# Fitting an antibody to an acidic, helical surface

How does an antibody grip a surface where acidic side chains lie scattered among small hydrophobic patches? Each carboxylate it covers gives up water and needs a new partner, while the nonpolar groups in between call for a close fit. That is the problem posed by our target, a STAS/SEC14 domain-containing protein from Alphaproteobacteria.

Here is the target: MLSQLEIDTQDRLCIWRIGGETSLDALRVGYAQRFEHPDWAPDLMSMSVLTRLGLGAFTPDMAVQFADFVRQCDLDHGRTASRAAIVCGDEMARALLYYWEKKATQVLGRQERSFSTEADARQWLLTGKDSRVA

And here is the starting antibody Fv: VH: QVQLVQSGAEVKKPGASVKVSCKAFGYTKNGDFIHWVRQAPGQGLEWVGWILLNADESRYAQKFQGRVTMTRDTSISTAYMELSRLRSDDTAVYYCARSSPGPGSNAFAYWGQGTMVTVSS VL: DIQMTQSPSSVSASVGDRVTIACQASQSISKNINWYQQRPGKAPQLLIYKASTLQSGVPSRFSGSGSGTDFTLTINSLQPEDFATYYCQQLKSYPRTFGGGTKLEIK

Every structure and binding outcome here is computed, and none is measured. Antibody residues carry the label VH or VL and are numbered sequentially along each chain; unlabelled residues belong to the target.

## CDR-H3 and CDR-H1

We begin with proline in place of VH Asn106, which rests against the target's Glu36, His37 and Pro38. The swap is predicted to stabilize the complex, and we carry it forward. Proline touches the same residues, so the benefit may come from its ring holding the loop in a suitable shape.

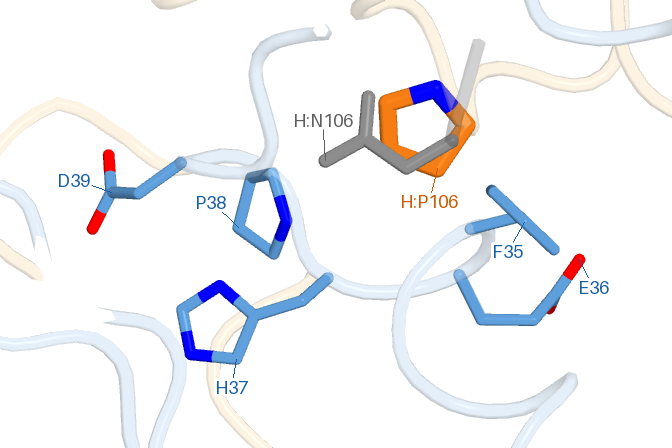
Proline in place of VH Asn106 beside target residues Phe35 to Asp39, with the old side chain gray, the new one orange and the target blue. The close-ups each come from a single predicted structure, whose polar contacts are dashed; the text follows the consensus of the predictions, so the two can differ.

Next comes threonine in place of VH Gly31, which only grazes Ala32, Phe35, Phe69, Cys73 and His77. This candidate scores below the best design so far. Threonine meets Phe69, Gln72 and Cys73 and hydrogen-bonds to Asp76, but VH Tyr27, VH Lys29 and VH Asn30 each lose some packing. The added side chain seems to displace its neighbours.

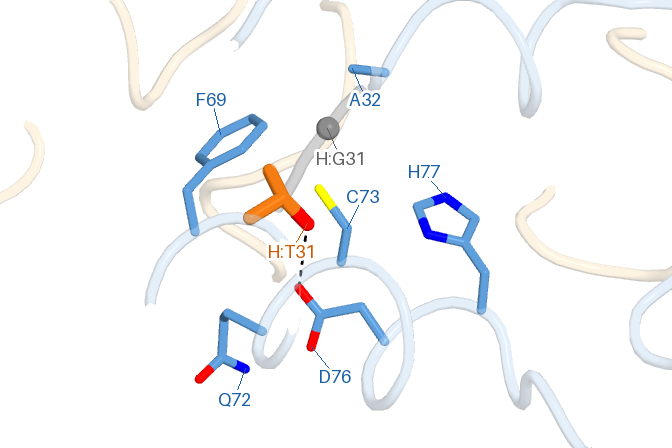
Threonine in place of VH Gly31, near target Phe69, Gln72, Cys73 and Asp76.

Now consider isoleucine in place of VH Pro106, which lies against Glu36, His37 and Pro38. The swap is expected to reduce affinity, so proline stays. Isoleucine keeps those partners, which again suggests that backbone shape matters here more than hydrophobic bulk.

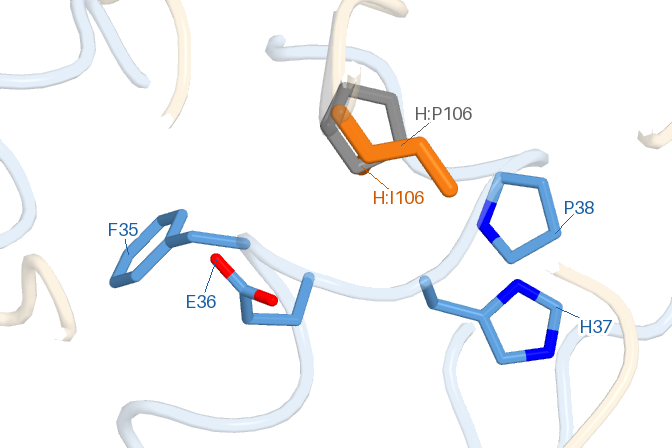
Isoleucine in place of VH Pro106, beside target residues Phe35 to Pro38.

## The VH loops along the helices

One candidate combines aspartate in place of VH His35, tyrosine in place of VH Trp50 and serine in place of VH Asn54. The histidine hydrogen-bonds to Glu36, the tryptophan covers Val29, and the asparagine touches Phe69. By the model, this candidate is far less likely to bind. No reliable arrangement of the complex emerges. An aspartate could repel Glu36, but we cannot separate the three swaps.

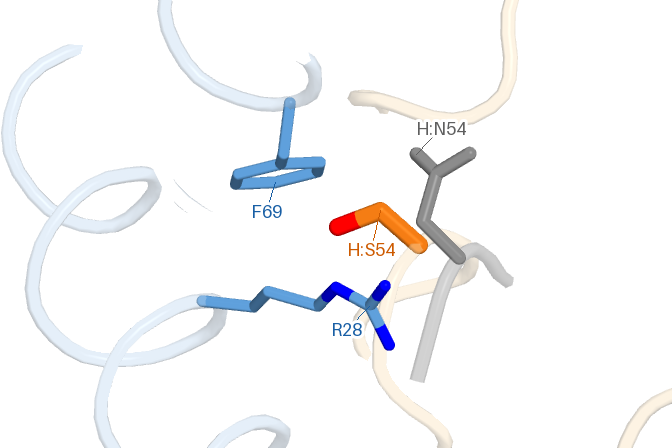
Serine in place of VH Asn54, overlaid on the earlier design's pose near target Arg28 and Phe69.

What about tyrosine in place of VH Gly31, with its faint contacts around Phe69 and Cys73? It is predicted to be very harmful, and the model cannot place the antibody with confidence. Taken with threonine, this suggests that the position has little room for a side chain.

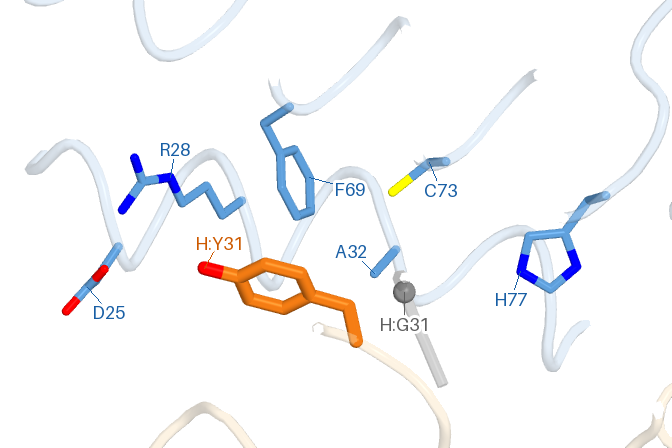
Tyrosine in place of VH Gly31, with target Ala32, Phe69, Cys73 and His77.

We move to valine in place of VH Lys29, tyrosine in place of VH Asp32 and leucine in place of VH Ala55. The lysine leans on Asp76 and His77, the aspartate brushes His77, and the alanine sits against Asp25. The combination scores far below the best design so far. Its geometry is too uncertain to read contacts from, so crowding by leucine is only a guess.

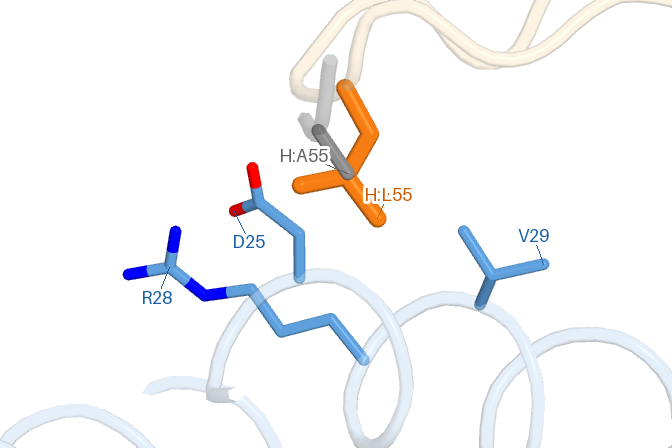
Leucine in place of VH Ala55, near target Asp25, Arg28 and Val29.

Another candidate has threonine in place of VH Asn30, serine in place of VH Glu57 and arginine in place of VH Pro106. The asparagine touches Gln72 and Cys73 and hydrogen-bonds to Asp76 and His77. The glutamate meets Asp25 and Val29, and the proline covers Glu36 through Pro38. Together the swaps are predicted to destabilize the complex severely. There is no trustworthy structure to inspect, though losing the asparagine's bonds or the proline's rigidity could be costly.

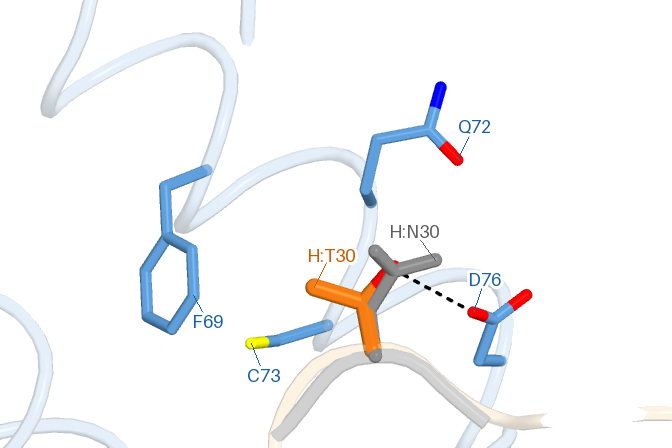
Threonine in place of VH Asn30, beside target Phe69, Gln72, Cys73 and Asp76.

## Around the target's His77 and Pro38

Take tyrosine in place of VH Asp32, proline in place of VH Ser105 and histidine in place of VL Asn32. In the best design so far, the aspartate hardly reaches His77, the serine has no steady partner, and the asparagine rests on Pro38. This candidate is expected to enhance affinity greatly, and all three swaps are kept.

VH Tyr32 now lies against His77 and hydrogen-bonds to it and to the Asp76 backbone. VL His32 keeps Pro38 and adds a hydrogen bond to Asp39, while VH Pro105 skims Pro38. Backbone hydrogen bonds also form from VH Gly31 to His77 and from VH Gly102 to Asp76, although VH Tyr27 lets go of Asp76 and VH Lys29 of His77. Better polar pairing and one less negative charge may explain the gain, but no swap earns the credit alone. Remember that this same tyrosine scores poorly in different company.

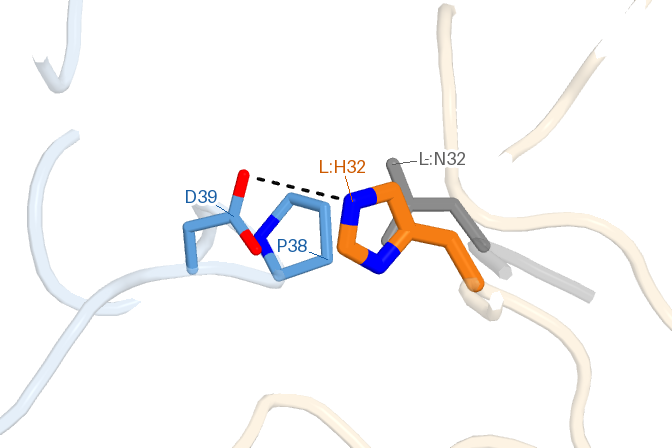
Histidine in place of VL Asn32, beside target Pro38 and Asp39.

On that background come threonine in place of VH Asn30, serine in place of VH Pro103 and arginine in place of VH Pro106. The asparagine bonds to Asp76 and His77, and the prolines touch Pro42 and the Glu36 to Pro38 stretch, respectively. The model finds binding far less likely. Serine keeps Pro42 and arginine adds a bond to the Phe35 backbone, but threonine only grazes Gln72 and Asp76. VH Gly31 and VH Tyr32 also lose their bonds to His77, so a disrupted CDR-H1 network is a plausible cause.

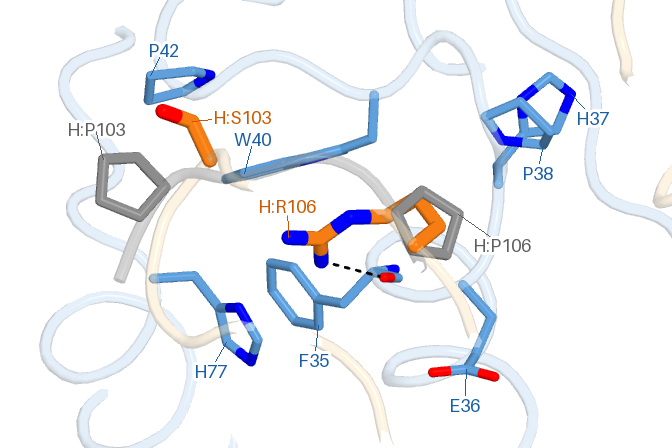
Arginine in place of VH Pro106 and serine in place of VH Pro103, near target Phe35, Glu36, Pro38 and Pro42.

Next are tyrosine in place of VH Asn30, leucine in place of VH Phe33 and asparagine in place of VH Gly102. VH Asn30 holds Asp76 and His77, the phenylalanine spans Ala32, Gln33 and Glu36, and the glycine bonds to the Asp76 backbone. A large reduction in affinity is expected. Tyrosine reaches Phe69 but lacks the side-chain bond to Asp76, and leucine retains only Glu36. The new asparagine trades the Asp76 bond for one to Gly78, and the CDR-H1 bonds to His77 disappear. These losses probably outweigh the additions.

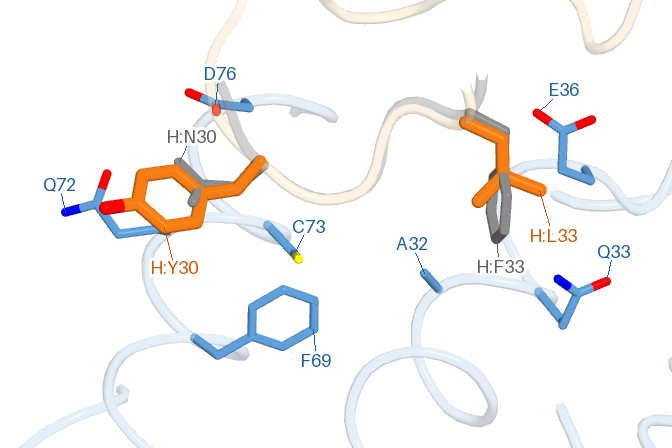
Tyrosine in place of VH Asn30 and leucine in place of VH Phe33, with target Ala32, Gln33, Glu36, Phe69 and Asp76.

## The CDR-H3 tip and neighbouring loops

Here is a single swap, aspartate in place of VH Gly104, which just brushes Trp40. It scores far below the best design so far. Aspartate makes no steady contact, so contacts do not explain the result. Perhaps the turn needs glycine's flexibility, or the acidic surface disfavors another negative charge.

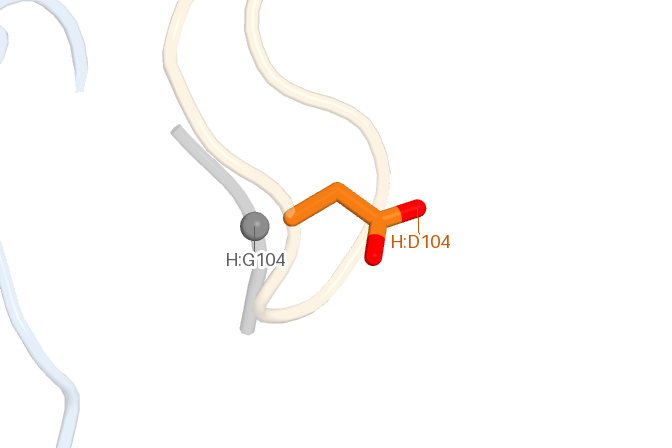
Aspartate in place of VH Gly104, with no target residue near enough to draw.

Then we have alanine in place of VH Asn54, glutamine in place of VH Gly102 and arginine in place of VH Pro106. The old residues meet Phe69, the Asp76 backbone and Glu36 through Pro38, respectively. This set is predicted to be harmful. Alanine keeps Phe69, but glutamine loses the Asp76 bond and arginine shifts to Phe35 and Glu36. VH Asn30 also loses its packing and its side-chain bond, suggesting a disturbance that spreads between loops.

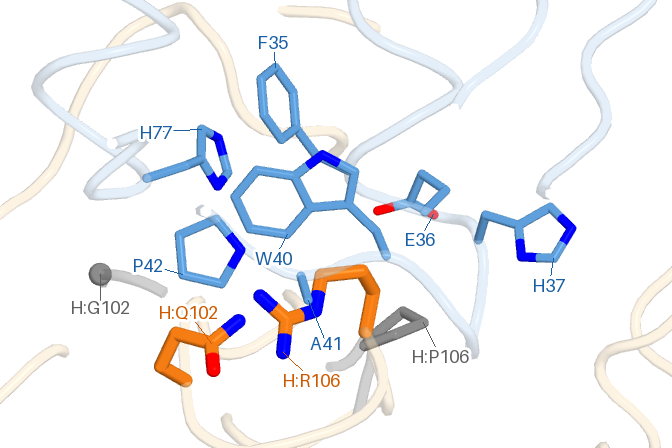
Arginine in place of VH Pro106 and glutamine in place of VH Gly102, near target Phe35, Glu36, Trp40 and Pro42.

Threonine in place of VH Gly31 returns, now that the glycine's backbone bonds to His77. By the model, the candidate is less likely to bind. Threonine keeps that bond and adds others to Asp76 and His77. It also takes over Gln72 and Cys73 from VH Asn30, which loses its backbone bond to Asp76. Once again, its contacts appear to come at a neighbour's expense.

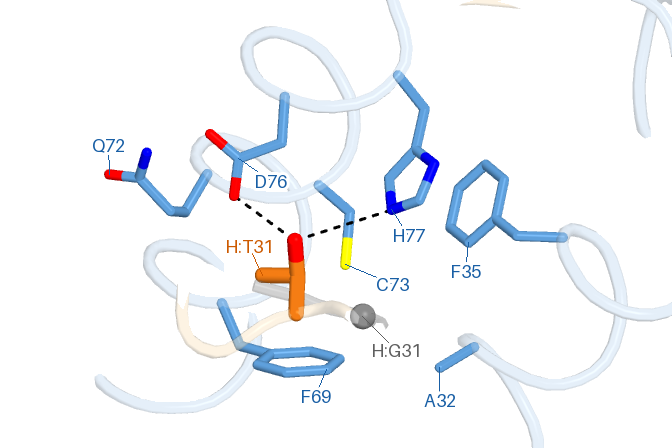
Threonine in place of VH Gly31, among target Gln72, Cys73, Asp76 and His77.

Consider alanine in place of VH Thr28, phenylalanine in place of VH His35 and aspartate in place of VH Pro101. The threonine touches Asp76, the histidine hydrogen-bonds to Glu36, and the proline has no steady partner. The swaps are predicted to destabilize the complex strongly. Neither alanine nor aspartate engages the target, and phenylalanine lies against Glu36 without bonding to it. Glu36 gains VH Ser99 as a partner but loses VL Tyr94, and VH Gly102 releases Asp76. Poorer pairing of the carboxylate and a looser CDR-H3 may both contribute.

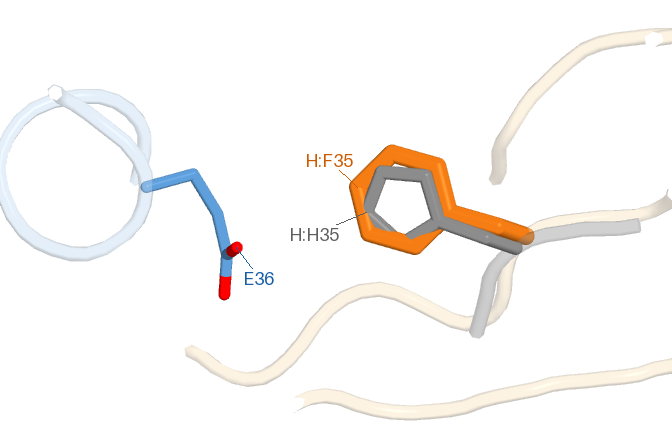
Phenylalanine in place of VH His35, beside target Glu36.

## The whole interface

The best design overall carries VH Tyr32, VH Pro105, VH Pro106 and VL His32. Its predicted interface is confident, and it scores far above the start.

Its sequence is: VH: QVQLVQSGAEVKKPGASVKVSCKAFGYTKNGYFIHWVRQAPGQGLEWVGWILLNADESRYAQKFQGRVTMTRDTSISTAYMELSRLRSDDTAVYYCARSSPGPGPPAFAYWGQGTMVTVSS VL: DIQMTQSPSSVSASVGDRVTIACQASQSISKHINWYQQRPGKAPQLLIYKASTLQSGVPSRFSGSGSGTDFTLTINSLQPEDFATYYCQQLKSYPRTFGGGTKLEIK

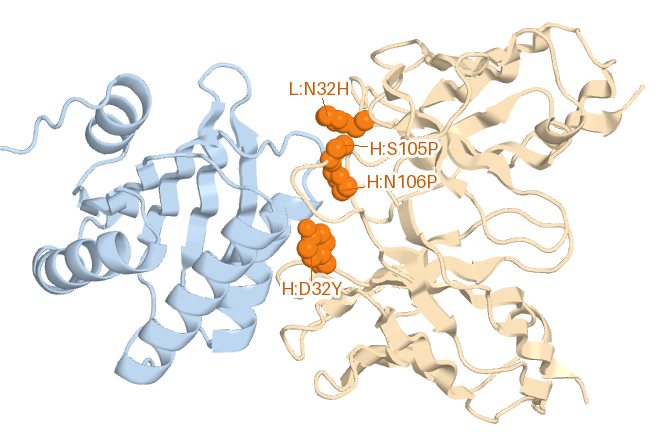
The final complex, with the target pale blue, the antibody pale orange and side chains that differ from the start as orange spheres.

So what does this target want? The predictions favor hydrogen-bonding partners for its polar groups: VH Asn30, VH Tyr32 and nearby backbone at Asp76 and His77, VH His35 and VL Tyr94 at Glu36, and VL His32 at Asp39. Aromatic and aliphatic side chains, here VH Phe33, VH Trp50 and VH Leu52, cover the helix around Val29 and Ala32. At VH position 106, proline is favored over asparagine or isoleucine.

The predictions also favor keeping VH Gly31 and VH Gly104. They argue against adding acidic residues near this surface and, though only from combined swaps, against replacing VH Asn30 or VH His35 or putting arginine at VH position 106. Above all, they disfavor new contacts that cost the existing network around Asp76 and His77.